Designing an antibody Fv against a DUF6876 protein

Our target is the DUF6876 domain-containing protein from Arsenicibacter rosenii: MTPAEKADHLTKELRRFTGTVTWFRHILFPKYLYTEGVRFLAEEAEAYWLIEMIFAFQTKPVIRNAGYFQAWDLIVHDNKTATLTCENGNCDLVFTHHLTFTDFPLPKVKMFFIHDTLLLTSEY

Our starting Fv has a heavy chain (HC) and a light chain (LC), each numbered sequentially: VH: EVQLQQFGAELVKPGASVKISCKASGYTFTSDWMDWVKQSHGKSLEWIGDIDPDDGGTVYNQKFKGKATLTVDKSSSTAYMELRSLTSEDTAIYYCARSNVVVMPHWGQGTSVTVSS VL: DIVMTQSPSSLSVSAGEKVTMSCKSSQSINERLERFRFFAWYQQKPGQPPKLLISGISYRKSGVPDRFTGSGSGTDFTLTISSVQAEDLAVYYCQNKFKKISTFGAGTKLELK

In silico complex, binder last:
Amino acid sequence: MTPAEKADHLTKELRRFTGTVTWFRHILFPKYLYTEGVRFLAEEAEAYWLIEMIFAFQTKPVIRNAGYFQAWDLIVHDNKTATLTCENGNCDLVFTHHLTFTDFPLPKVKMFFIHDTLLLTSEY
Amino acid sequence: EVQLQQFGAELVKPGASVKISCKASGYTFTSDWMDWVKQSHGKSLEWIGDIDPDDGGTVYNQKFKGKATLTVDKSSSTAYMELRSLTSEDTAIYYCARSNVVVMPHWGQGTSVTVSS
Amino acid sequence: DIVMTQSPSSLSVSAGEKVTMSCKSSQSINERLERFRFFAWYQQKPGQPPKLLISGISYRKSGVPDRFTGSGSGTDFTLTISSVQAEDLAVYYCQNKFKKISTFGAGTKLELK
Repeated sequence: MTPAEKADHLTKELRRFTGTVTWFRHILFPKYLYTEGVRFLAEEAEAYWLIEMIFAFQTKPVIRNAGYFQAWDLIVHDNKTATLTCENGNCDLVFTHHLTFTDFPLPKVKMFFIHDTLLLTSEY
Repeated sequence: EVQLQQFGAELVKPGASVKISCKASGYTFTSDWMDWVKQSHGKSLEWIGDIDPDDGGTVYNQKFKGKATLTVDKSSSTAYMELRSLTSEDTAIYYCARSNVVVMPHWGQGTSVTVSS
Repeated sequence: DIVMTQSPSSLSVSAGEKVTMSCKSSQSINERLERFRFFAWYQQKPGQPPKLLISGISYRKSGVPDRFTGSGSGTDFTLTISSVQAEDLAVYYCQNKFKKISTFGAGTKLELK
């Protein structure tokens, strides 16, 4: 499967996750959960690093003070750098992290972190 | 700085259609939803629907199914709403708003649509 | 469909007074992910679009003065202005989102005597 075919396949499959009935606990961050859609993303895009990074950032005061709702947005740039941002529930930008390189197969992905649970926006 | 540009006025005849635009800047257009809200003069806000600019997926308030059609043009970062079969009850200000699926923190200035015989 | 009922429809107060306005939803959201605080307050001044004040029941957007507080649970939600200023004259709308459908209340108009 070519990189373009993989990206197209992932995009189509991710849209099928419109809710979750099972929640998964991360062994390194046992108080946090993630959904069926997030697990699919992590496995198929080799992106456990993204989930783990978001969970690790929860120790930062600016992230803890974001309140009840966080929107995490990963934008992959044409030069294979990326920008990961966190907005609070009022869309105030509270955190930006730059990645000097990623081979993440999609140009972007957005996830919500609500009640210690990471989910795809389509699963909301 | 997030900006949502709307043109201020449209005068249209009953039975016609109108397509109004909302040009976004200051954020990644495909990362958030675009919502549309109707406000008749002196009246409350009515949510029309939203569109995901990434895939064009829409959710409509049942009241506006068949009346409103939401579309986007990713290349110009512009959202559109078409209103068809216009009547005097469609006379209102129509806002676009960026949303995080939960709330609408950024709004356009609105387009005033007047339906007059 | 969820109905958002705001009361009172209007308030007339003197500058510096405390005001409280109410919003009631017709249903409580009990779905696990959807019961998370999709409740917000907006302020609309004449000739302007609505402005988000508070999301998540009680979380003020940056730049919103401390005199605005939101509270509530279940179906009953309250916006309080501890000391009304002249610039607070507006219509205040509540908003809920349930099963991907957004619903606004009819608004509470705040006027100075």

Every effect we discuss, like every structure behind it, is computed rather than measured.

Step 1. If we made HC T30L with LC F36D/Y59V, binding would probably suffer. In the parent sequence, meaning our best design so far, HC T30 makes a backbone hydrogen bond to target K108, LC F36 rests on target I114, and LC Y59 lies against target G67 and Y68. The variant cannot be placed reliably, so we have no new contacts to read. Losing two aromatic surfaces is a plausible cost, though we cannot separate the three swaps.

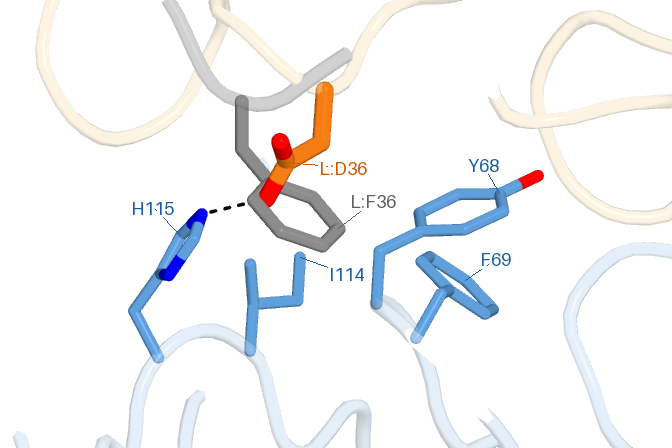
LC F36D near target Y68, I114 and H115, with the old side chain in gray, the new one in orange and target residues in blue. Here and below, any dashes link polar atoms that lie close in one sampled model; the description keeps to bonds found in a majority of the models.

Step 2. Next comes HC D54Y with LC Y59S/K61Y, a predicted regression from the parent sequence. Before the swaps, HC D54 forms a salt bridge with target K108, and LC K61 forms another with target D92. Tyrosine can supply neither charge, and serine is much smaller than the LC Y59 ring. Again no trustworthy complex emerges, so these explanations are inferences from the old contacts.

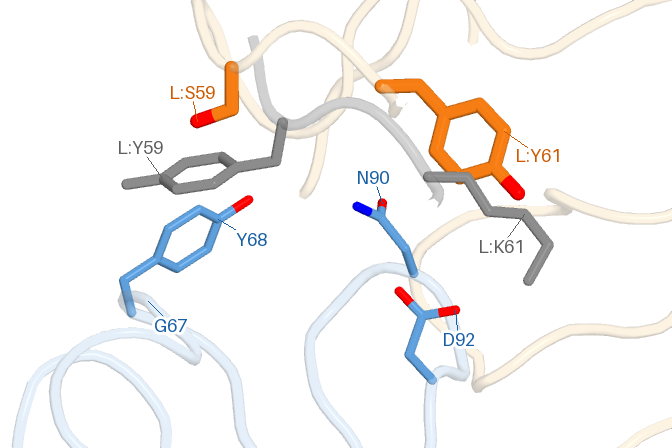
LC Y59S/K61Y beside target G67, Y68, N90 and D92.

Step 3. We can mark HC D32H as probably a far better binder. The aspartate has a salt bridge with target K110, but it also sits close to the negative charge of target E87. Histidine hydrogen-bonds to E87 instead, and neighbouring HC W33 settles onto target K110 and F112. Relieving the repulsion seems to outweigh losing both that bridge and one between HC R98 and target E87. We carry this swap forward.

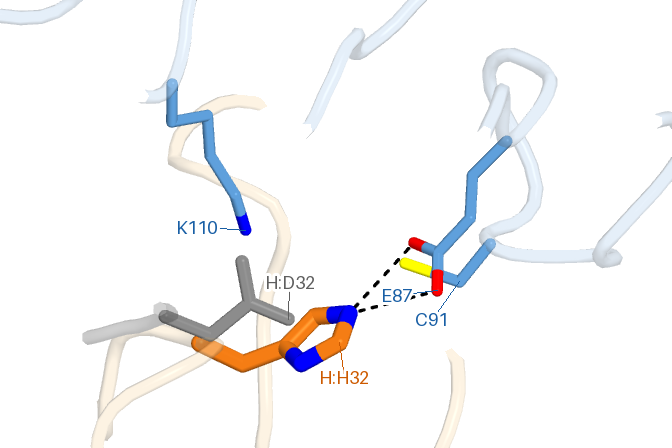
HC D32H among target E87, C91 and K110.

Step 4. The model suggests that HC P105A with LC E34D leaves affinity higher than before. Alanine touches target C91 just as proline does, and neither acid at LC 34 has a steady partner here. Elsewhere, LC S55 and LC K61 pick up hydrogen bonds to the backbone of target G89 and N90, respectively. Perhaps alanine lets that target loop seat more comfortably, but the swaps arrive together, and both join the parent sequence.

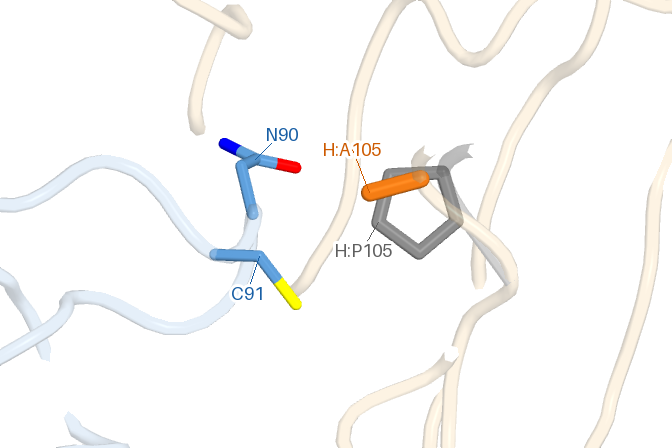
HC P105A next to target N90 and C91.

Step 5. If we made HC D54Y on its own, binding would probably be compromised. The aspartate pairs with the positive charge of target K108, whereas tyrosine only leans against that lysine. Because this swap stands alone, we can reasonably infer that the charge pair is worth more here than aromatic packing. We keep the aspartate.

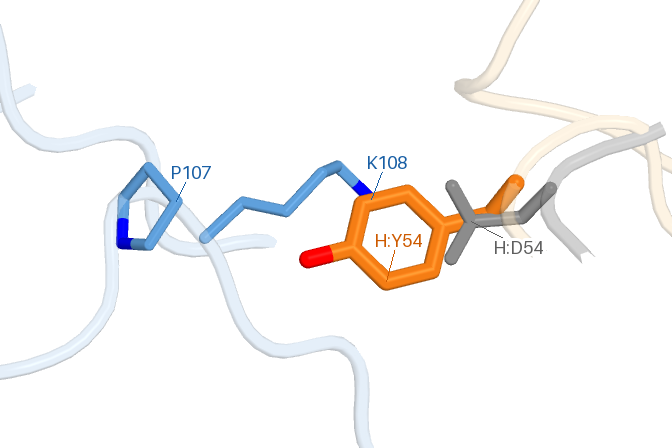
HC D54Y alongside target P107 and K108.

Step 6. Our next entry, HC H32N/A105P with LC K61H, is predicted to fall behind the parent sequence. Asparagine keeps the hydrogen bond to target E87, and the restored proline contacts target N90 as well as C91. Histidine at LC 61 stays on target N90 but lacks lysine's salt bridge to target D92, while LC S55 loses its bond to target G89. Those losses may explain the result.

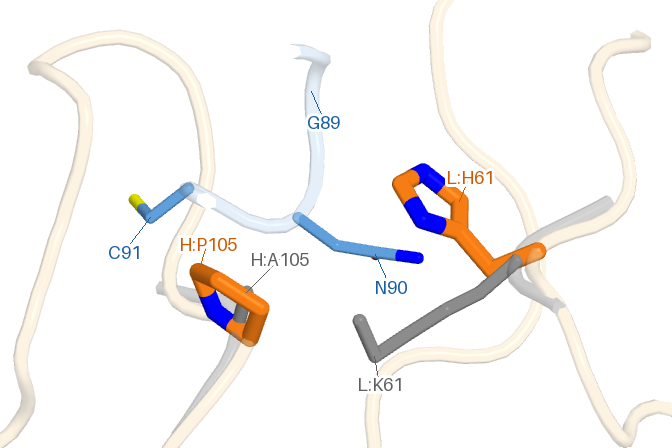
LC K61H and HC A105P near target G89, N90 and C91, with the old binder laid onto the new pose.

Step 7. For HC S31K with LC S55A/R60Y, the verdict is probably a much worse binder. In the parent sequence, HC S31 and LC R60 use their backbones to bond to target K110 and N90, respectively, and LC S55 bonds to target G89 and N90. The variant has no dependable placement. We can only suspect that removing the LC 55 hydroxyl, or putting a positive charge near target K110, contributes.

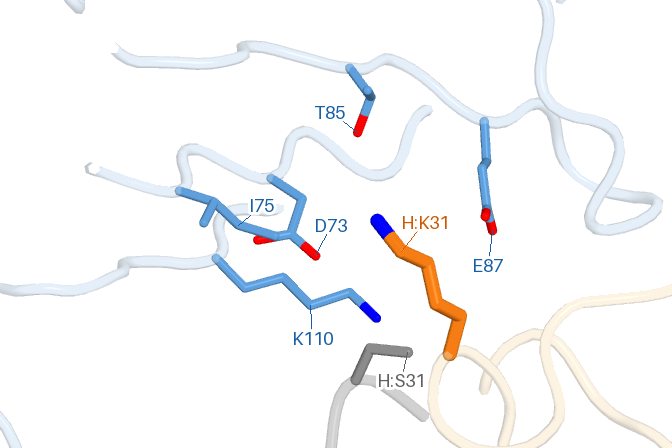
HC S31K with target D73, I75, E87 and K110.

Step 8. The calculation suggests that HC H32Y with LC F38I lowers affinity. Tyrosine preserves histidine's hydrogen bond to target E87, but HC W33 loses its packing against target K110 and F112. Meanwhile, isoleucine at LC 38 meets target Y124, where phenylalanine lies against target Y68 and F69. Keeping the E87 bond is apparently not enough when aromatic contacts in both chains give way.

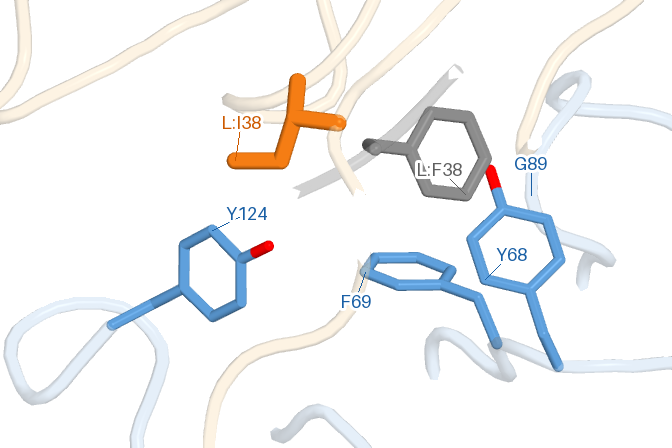
LC F38I amid target Y68, F69, G89 and Y124.

Step 9. Were we to make LC F38Y/K61N, binding would probably be severely weakened. The ring at LC 38 trades target Y68 and F69 for I114 and Y124. Asparagine at LC 61 still touches target N90, but without lysine's hydrogen bond or its bridge to target D92. LC S55 and LC Y59 also lose bonds to that loop, suggesting that the pair of swaps loosens a whole network.

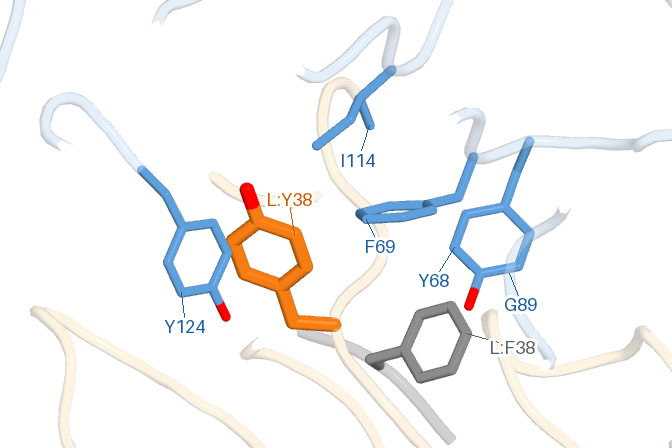
LC F38Y with target Y68, F69, I114 and Y124.

Step 10. Now we enter HC M34I/D52Y with LC F36H, a predicted improvement on the parent sequence. HC 34 has no steady target contact before or after. Tyrosine at HC 52 just grazes target K110 and T121, where aspartate has no stable partner. Histidine at LC 36 keeps phenylalanine's contact with target Y124 but gives up I114 and H115. These contacts do not explain the gain. All three swaps go forward.

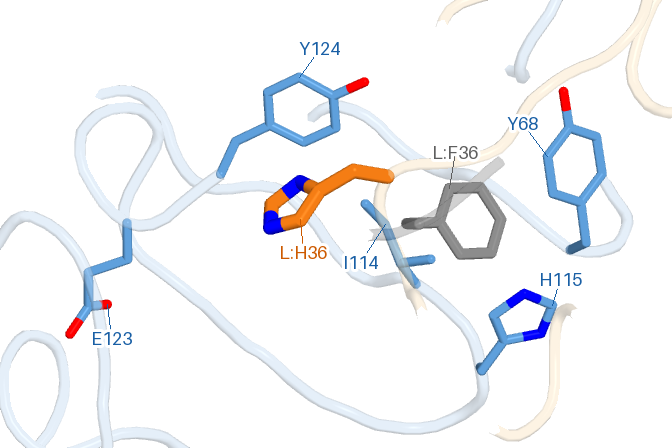
LC F36H near target I114, H115 and Y124.

Step 11. We annotate HC A105L with LC S62T as probably a poorer binder. Leucine reaches target N90 in addition to the C91 that alanine touches, while LC L52 and LC S55 lose contacts with the same loop. Threonine at LC 62 only brushes target D92, losing serine's backbone hydrogen bond. Despite some new contacts elsewhere, extra bulk may be disturbing the fit around this loop.

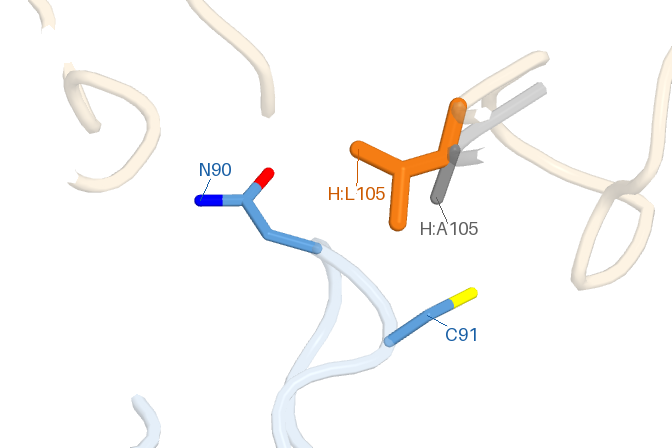
HC A105L beside target N90 and C91.

Step 12. The model suggests that LC E31R/F38Y/S55R leaves affinity far lower than before. LC E31 has no steady contact to lose, but LC F38 nestles among target Y68, F69, I114 and Y124, and LC S55 bonds to target G89 and N90. No reliable arrangement is found for the variant. A long arginine may fit badly in the serine's place, although either companion swap could also matter.

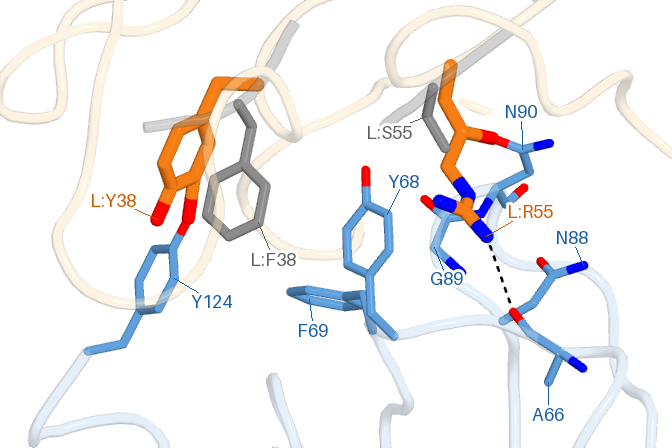
LC F38Y/S55R with target Y68, F69, G89, N90 and Y124.

Step 13. If we made LC E31D/K97R/K100R, binding would probably improve. Every swap preserves charge, and none gains a direct contact: LC 31 still has no steady partner, LC 97 loses a faint touch on target Y124, and LC 100 retains one. However, LC R32 now meets target W23, and LC L33 meets target T117 and L119. The benefit may therefore be indirect, through a repositioned first light-chain loop. We adopt all three.

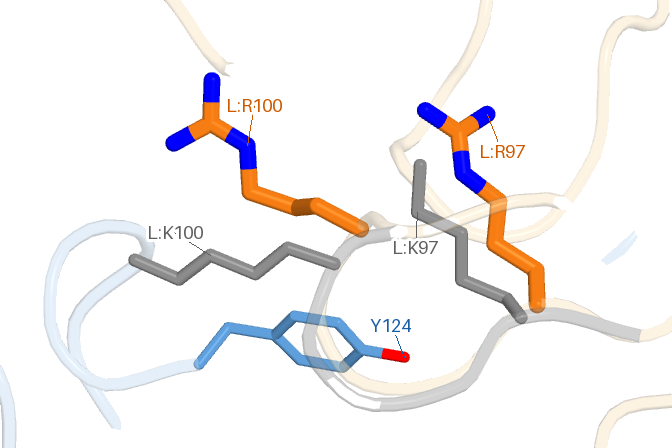
LC K97R/K100R shown with target Y124.

Step 14. The entry for HC W33Y with LC K61H is a large predicted setback against the parent sequence. Tryptophan covers target K110, F112 and T121, while the smaller tyrosine only skims the last two. Histidine at LC 61 replaces the salt bridge to target D92 with a hydrogen bond and drops the bond to the target N90 backbone. Both swaps look chemically modest, yet each plausibly weakens an anchor.

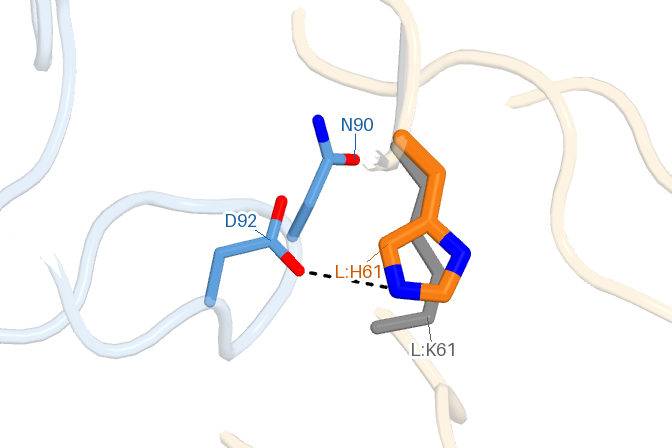
LC K61H next to target N90 and D92.

Step 15. Our note on HC S31E with LC G56V/R60H reads: probably a far worse binder. Glutamate gains a salt bridge with target K108 but approaches the like-charged target D73, and HC H32 loses its bond to target E87. Valine at LC 56 loses glycine's backbone bond to target Y68, while LC 60 keeps its own to target N90. Repulsion and crowding are both reasonable suspects.

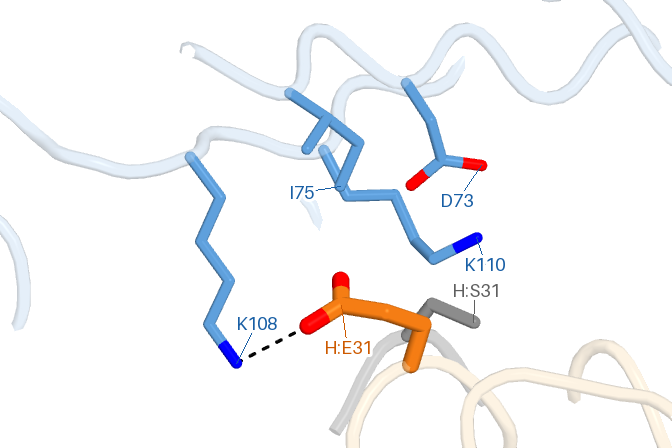
HC S31E among target D73, I75, K108 and K110.

Step 16. The model suggests that HC V103T with LC S62H leaves affinity about where it was. Threonine turns valine's glancing contact into a hydrogen bond to the target G89 backbone. Histidine keeps the backbone bond to target D92 but exchanges serine's side-chain bond for packing, and HC T30 loses its backbone bond to target K108. Gains and losses may cancel, and the parent sequence stands.

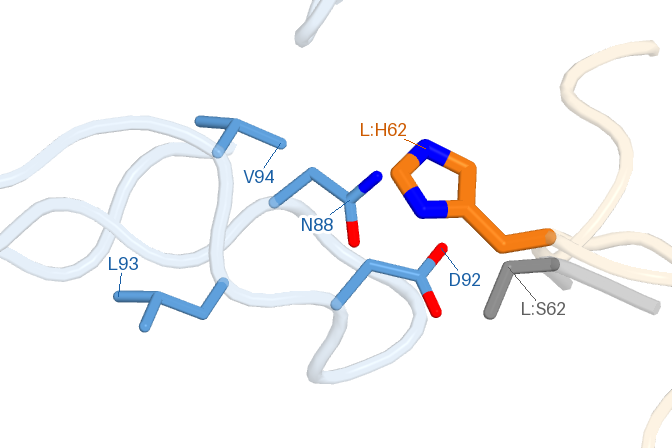
LC S62H near target N88, D92, L93 and V94.

Our best design is therefore the one from step 13, predicted to bind far better than the start. It carries HC D32H/M34I/D52Y/P105A and LC E31D/E34D/F36H/K97R/K100R.

Here is its sequence: VH: EVQLQQFGAELVKPGASVKISCKASGYTFTSHWIDWVKQSHGKSLEWIGDIYPDDGGTVYNQKFKGKATLTVDKSSSTAYMELRSLTSEDTAIYYCARSNVVVMAHWGQGTSVTVSS VL: DIVMTQSPSSLSVSAGEKVTMSCKSSQSINDRLDRHRFFAWYQQKPGQPPKLLISGISYRKSGVPDRFTGSGSGTDFTLTISSVQAEDLAVYYCQNRFKRISTFGAGTKLELK

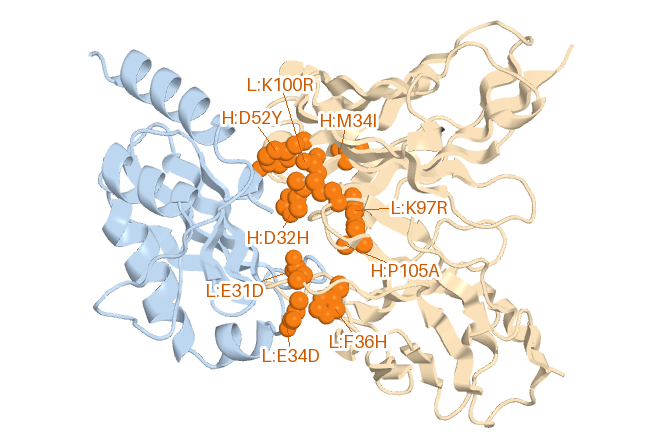
The whole final complex, with the target in pale blue, the binder in pale orange and side chains that differ from the start as orange spheres.

So what does this target want? The clearest lessons come from single swaps. The predictions favor histidine over aspartate at HC 32, offering target E87 a hydrogen bond without repulsion, and aspartate over tyrosine at HC 54, offering target K108 an opposite charge.

The rest is less certain, because those swaps come in groups. The favored designs keep broad aromatic surfaces: tryptophan at HC 33 against target K110, F112 and T121, phenylalanine at LC 38 against target Y68 and F69, and tyrosine at LC 59 against target G67 and Y68. They hold the target loop from G89 to D92 with serines at LC 55 and LC 62, lysine at LC 61 and a small alanine at HC 105, while LC G56 bonds to target Y68. HC N100, HC V101 and HC V102 supply further packing, as do LC R32 and LC L33, though we never vary them.

The predictions lean against acids at HC 31 or HC 32, extra bulk at LC 55, LC 56 or HC 105, a smaller ring at HC 33, and losing the positive charge at LC 61. They favor preserving the existing network of contacts, since a new salt bridge or extra packing can come with greater losses elsewhere.